# Side-chain substitutions in a nanobody against PCu(A)C

## The starting design

The starting design was a 116-residue nanobody modelled against several strands and adjoining loops of its target, the copper chaperone PCu(A)C from Idiomarina. All structures and binding effects described here were inferred by computation, and none was observed experimentally.

Target sequence: MRTLLAGIFTLLMTSTVYADVVTFSEGWARESIPGAENGAAYGKLANPSQEVLIIKGVSGSVADKVEVHTHVMTDGMMSMQQVKALELPPNEQITFEPGSYHFMLFGLLSPLKSGQSFDLQLHFTNGETQPVTIRVK

Starting nanobody: QLQLVESGGGLVQAGGSLRLSCTASGSVDVMGWFRQGPGKEREFVAYIIVGRGTTYYADSVKGRFTISRDNAKNTLYLQMNSLKSEDTAVYYCAAGRDGLGPPAVWGKGTRVTVSS

Numbering runs sequentially along each chain, without an antibody scheme.

The binder's Val30, Phe34, Phe44, Tyr47 and Ala104 covered a methionine-rich patch around target Met73 and Met78. Binder Asp98 hydrogen-bonded to target Tyr42, His71 and the backbone of target Gly99. It also shared a backbone hydrogen bond with target Arg30 and rested against target His102. Salt bridges joined binder Asp29 to target Arg30 and binder Arg52 to target Glu97, while binder Arg97 lay against target Arg30, a like charge.

## Variant 1: D29N, I49S and G99Y

The predicted effect of D29N, I49S and G99Y was much weaker binding. The variant could not be placed reliably on the target, leaving only the old contacts to reason from. D29N removed the charge paired with target Arg30, and I49S shortened a side chain resting on target Gly99. G99Y put a ring where the binder's glycine had skimmed target Asn38, Gly39, Ala40 and Met104. Any of these could have been responsible, and the starting design remained the running best.

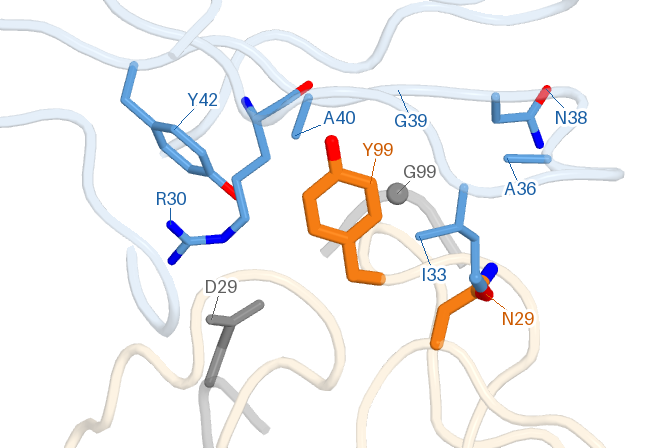
G99Y and D29N, with old side chains gray, new ones orange and target residues, including Arg30, Asn38 and Tyr42, blue. In every panel, a dashed line is a polar contact in that particular model; a bond that most other predictions lack is treated as absent in the text.

## Variant 2: D98S

D98S, compared with the running best, was predicted to reduce affinity sharply and was discarded. No dependable pose emerged. Serine can form hydrogen bonds, but it is shorter than aspartate and uncharged, so it probably could not bridge target Tyr42, His71 and Gly99.

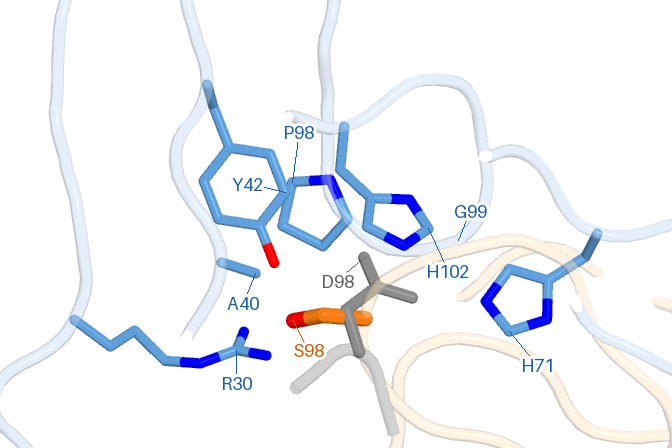
D98S laid onto the earlier pose, with target Tyr42, His71 and Gly99.

## Variant 3: P102V

In a word, the prediction for P102V was neutral. The binder's proline had only grazed target Met80, whereas valine lay against target His71, Met78 and Met80. However, binder Phe34 lost contact with target Met77, and binder Ala104 with target Met78. Gains and losses may have cancelled, and proline stayed.

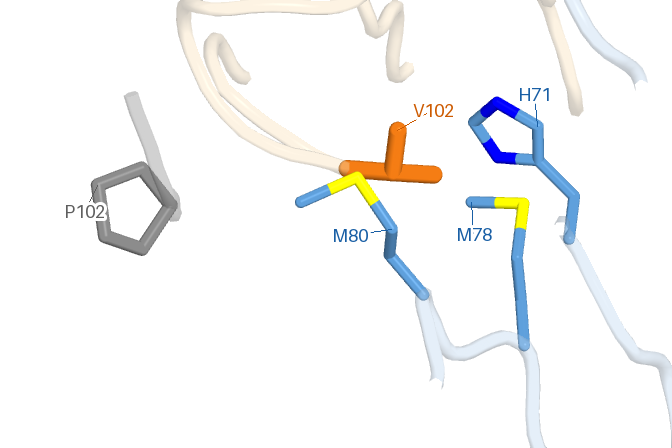
P102V beside target His71, Met78 and Met80, with the old binder laid onto the new pose.

## Variant 4: D29L, Y47L and A104V

Together, D29L, Y47L and A104V were a large predicted loss for binding, and none was kept. They removed the salt bridge to target Arg30, took an aromatic ring away from target Met73 and added bulk beside target Met78. Without a trustworthy model of the complex, the cause remained open.

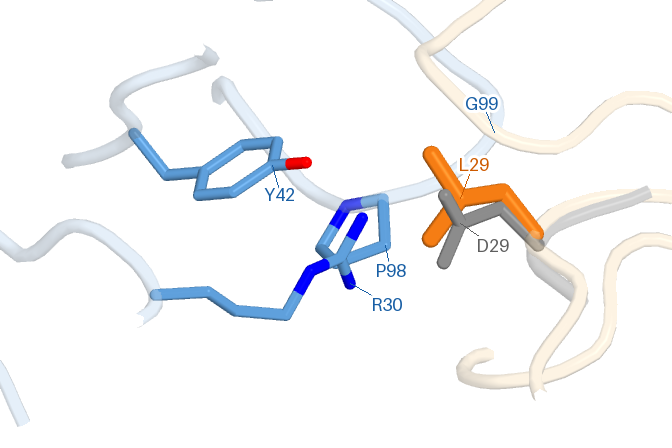
D29L laid onto the earlier pose, near target Arg30 and Pro98.

## Variant 5: R97Y, D98Y and G99Y

Against the target, the R97Y, D98Y and G99Y variant was computed to perform far worse than the running best. It found no convincing pose and was dropped. Three consecutive rings may have crowded the binder's loop, though losing the Asp98 carboxylate could have been enough, as D98S suggested.

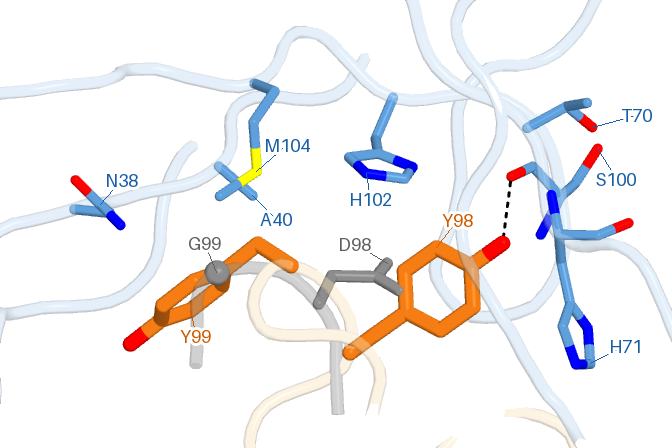
D98Y and G99Y among target Asn38, His71, His102 and Met104.

## Variant 6: G96L

The predicted effect of G96L was stronger binding. Binder Gly96, having no side chain, had scarcely reached target Met78. Leucine settled against target His71, Met78, Ser79 and Met80, although binder Val30 gave up its contact with target Met78. Methionines are flexible and largely nonpolar, so they mould well around a leucine, and the gain plausibly came from filling space beside them. This variant became the running best.

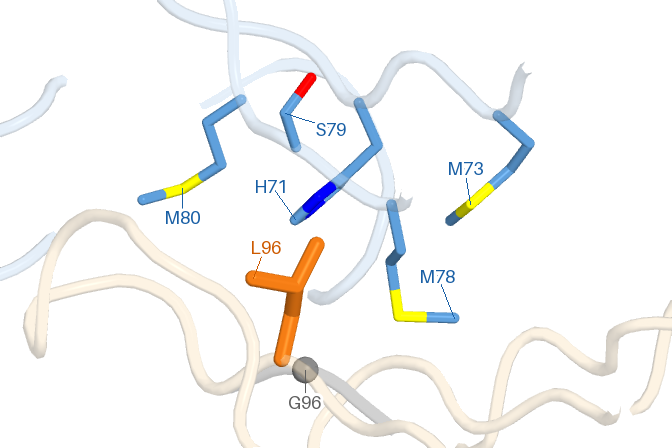
G96L with target His71, Met78, Ser79 and Met80.

## Variant 7: V30I, R97D and A104L

V30I, R97D and A104L, compared with the new running best, were predicted to reduce affinity greatly and were rejected. The pose became uncertain. In principle R97D relieved repulsion from target Arg30, but the other substitutions enlarged side chains already in contact, binder Val30 with target His71, Met73 and Gly99, and binder Ala104 with target Met78. Crowding was one possible cause.

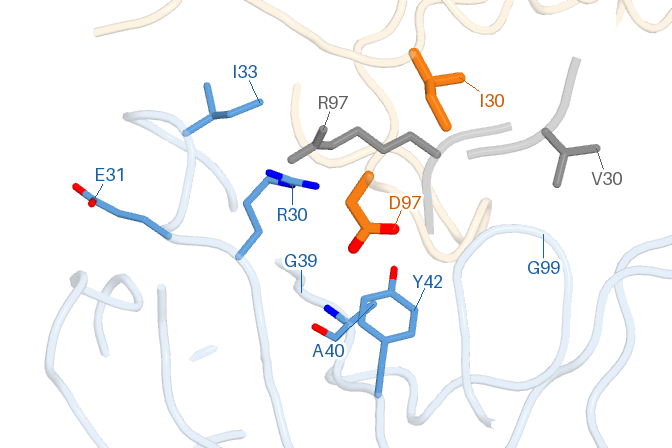
R97D and V30I near target Arg30, Ile33 and Gly99.

## Variant 8: A95L

The prediction for A95L came down to two words: much worse. Binder Ala95 had only brushed target Met78, like the neighbouring glycine before G96L, yet leucine here left no reliable complex. That faint contact did not explain the result, though the nanobody itself may have lacked room for a larger side chain. Alanine was retained.

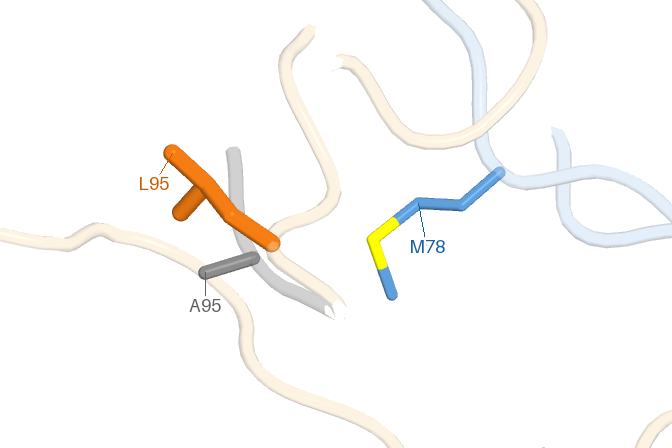
A95L laid onto the earlier pose, beside target Met78.

## Variant 9: R52F, L96I and L100F

R52F, L96I and L100F were a heavy loss for modelled binding and were set aside, with no credible pose. R52F removed the salt bridge to target Glu97, and L100F put a rigid ring where leucine had met target Ile33. L96I moved a branch point nearer the backbone, perhaps spoiling the fit against target Met78 and Met80. Their effects could not be separated.

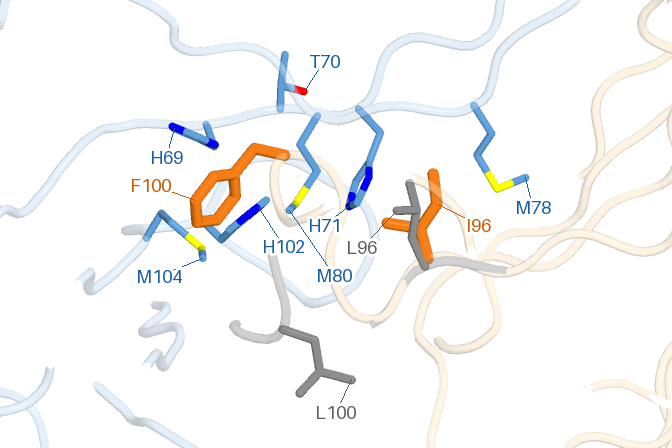
L100F and L96I laid onto the earlier pose, with target His71, Met78 and Met80.

## Variant 10: Y47K, R52E and R97Y

The Y47K, R52E and R97Y variant was predicted to perform far worse against the target than the running best, which stayed unchanged. Its placement was unresolved, but two substitutions looked chemically costly. Y47K put a charge where a ring had met nonpolar target Met73, and R52E turned the partner of target Glu97 into a like charge. R97Y could also have contributed.

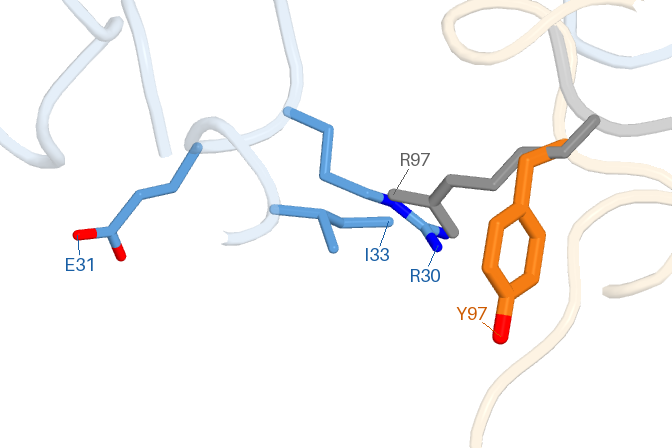
R97Y near target Arg30, Glu31 and Ile33.

## Variant 11: L100E

L100E was expected to make binding neither stronger nor weaker. The binder's leucine had leaned on target Ile33, while glutamate made only glancing contact with target Ile33 and Met104. Tolerance of a charge suggested a partly exposed position whose hydrophobic contact contributed little. Leucine stayed.

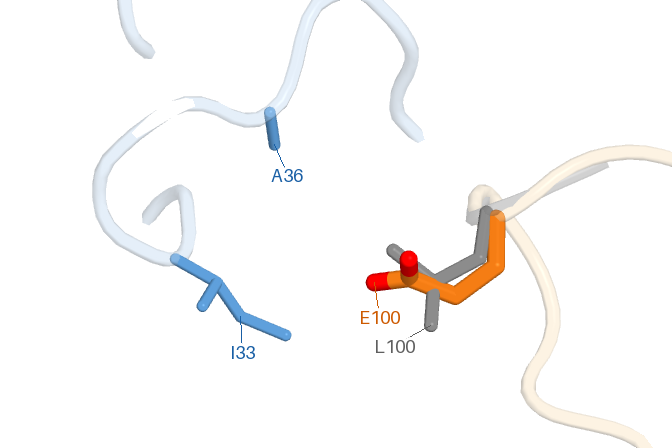
L100E beside target Ile33 and Ala36.

## Variant 12: V30L, R97D and D98E

V30L, R97D and D98E were predicted to cut affinity far below that of the running best and were discarded. No well-defined complex formed in the model. D98E kept the charge but lengthened the side chain, possibly misaligning the hydrogen bonds to target Tyr42 and His71. Extra bulk from V30L or the charge reversal beside target Arg30 could equally have mattered.

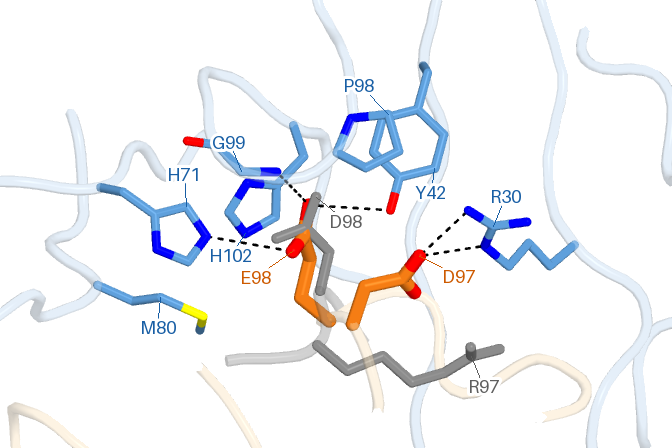
D98E and R97D with target Arg30, Tyr42, His71 and His102.

## Variant 13: P102V alongside Leu96

Summed up in a word, the prediction for P102V was again neutral, and it was not adopted. This time valine held no lasting target contact. Backbone hydrogen bonds appeared between binder Gly99 and target Gly39, and between binder Leu100 and target Asn38. Meanwhile, binder Val30 traded target Met73 for Met78, and binder Leu96 lost target His71. The same substitution thus rearranged different contacts in a different background.

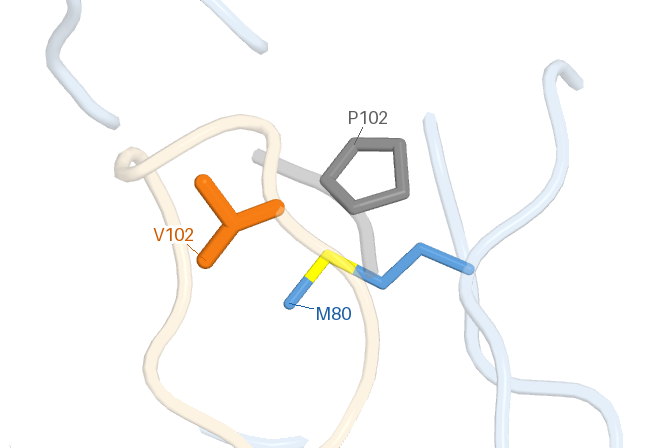
P102V with target Met80.

## Variant 14: M31F

M31F was computed to be binding-neutral and was not carried forward. Both side chains only skirted target Met78. Binder Phe34 and Phe44 gained contact with target Met73, while binder Val30 shifted from target Met73 to Met78, apparently redistributing the packing without improving it.

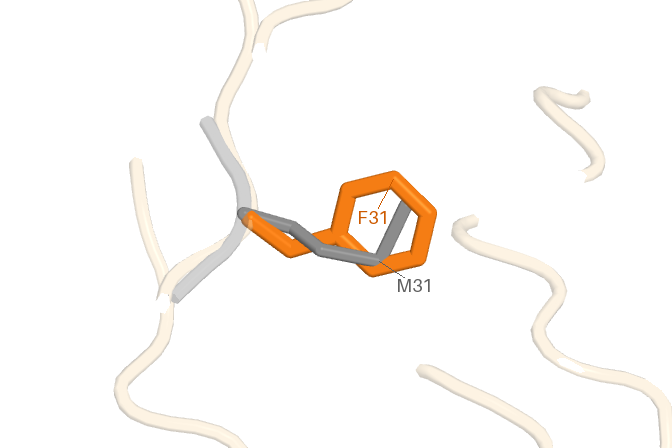
M31F, with no target residue close enough to be drawn.

## Variant 15: G99L

Against the target, the G99L variant was predicted to fare far worse than the running best. Binder Gly99 had made only light contact with target Asn38, Gly39, Ala40 and Met104, yet leucine left the pose undetermined. The position probably needed glycine's small size or backbone freedom, a reading also consistent with the variants containing G99Y. Glycine was kept.

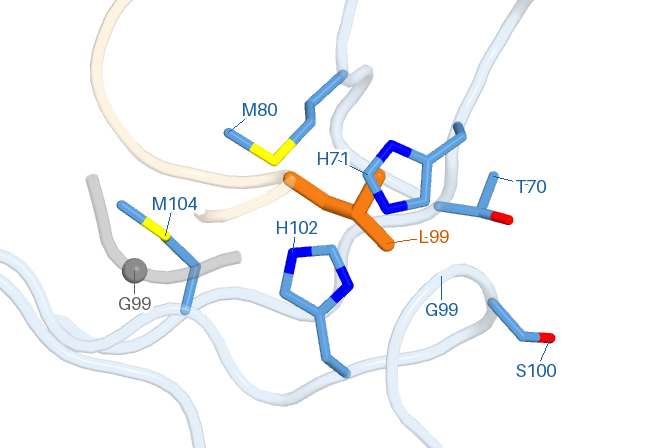
G99L laid onto the earlier pose, near target His71, His102 and Met104.

## Variant 16: D98L

The expected effect of D98L was far weaker binding, and aspartate stayed. Leucine roughly matches aspartate's branched shape, but its side chain cannot hydrogen-bond to target Tyr42, His71 or Gly99. As with every variant that replaced binder Asp98, no reliable pose was found, suggesting a need for a precisely placed carboxylate.

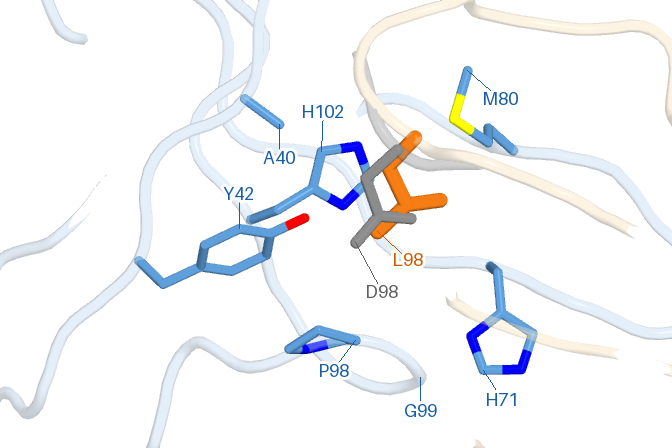
D98L among target Tyr42, His71, Gly99 and His102.

## Variant 17: G51V, R97N and P103K

G51V, R97N and P103K, compared with the running best, were predicted to enhance affinity greatly, and all were kept. Binder Val51 rested on target Pro98, where glycine had made no stable contact. Binder Asn97 only grazed target Arg30, Ile33 and Met80, removing the positive charge beside that arginine. Binder position 103 had no persistent target contact before or after.

Nearby, binder Leu100 gained a backbone hydrogen bond to target Asn38, and binder Pro102 settled against target Met80, with a hydrogen bond between their backbones. New nonpolar contact, reduced repulsion and a reseated loop could each have helped, but none of these substitutions was tested alone.

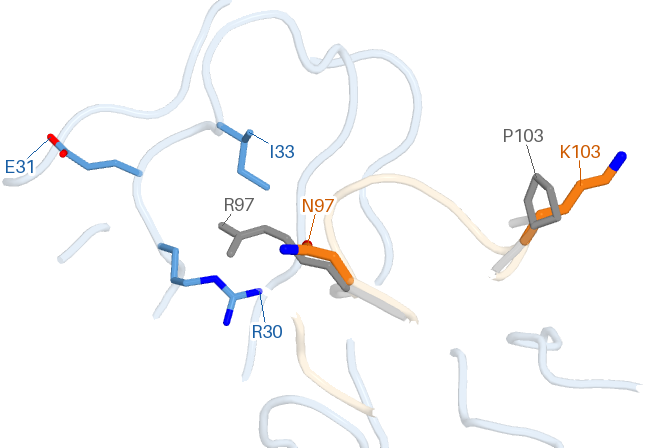
R97N and P103K with target Arg30, Glu31 and Ile33.

## The final design

The overall best design carried G51V, G96L, R97N and P103K. It was predicted to bind far better than the start, with moderate confidence in the modelled interface.

Final nanobody: QLQLVESGGGLVQAGGSLRLSCTASGSVDVMGWFRQGPGKEREFVAYIIVVRGTTYYADSVKGRFTISRDNAKNTLYLQMNSLKSEDTAVYYCAALNDGLGPKAVWGKGTRVTVSS

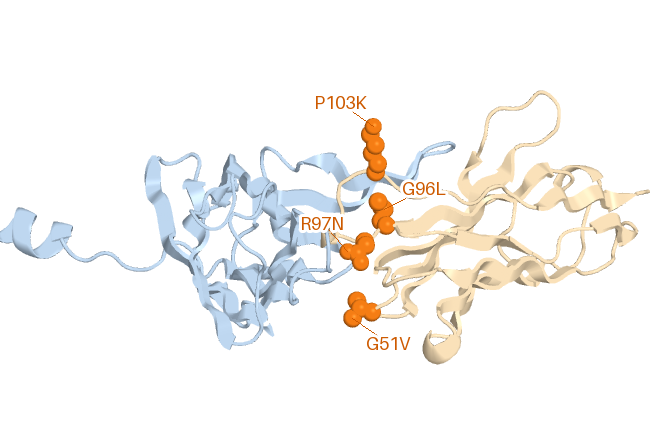
The final complex, with the target pale blue, the binder pale orange and side chains that differ from the start as orange spheres.

## What this target wants from a binder

The predictions favored a polar anchor beside well-fitted hydrophobic contacts. The anchor was binder Asp98, bonded to target Tyr42, His71 and Gly99, with glycine next to it at binder position 99. Binder Leu96 supplied aliphatic bulk against target Met78 and Met80, while the binder's aromatic Phe34 and Tyr47 and small Val30 and Ala104 covered more of the methionine patch.

On weaker evidence, from combined substitutions, the predictions favored keeping binder Asp29 and Arg52 opposite target Arg30 and Glu97, and adding Val51, neutral Asn97 and Lys103 to the binder as a set. Binder positions 31, 100 and 102 tolerated the single substitutions tried, without benefit. The clearest things to avoid were replacing binder Asp98 and adding bulk at binder positions 95 or 99, where light contact with the target was no guarantee of room to grow.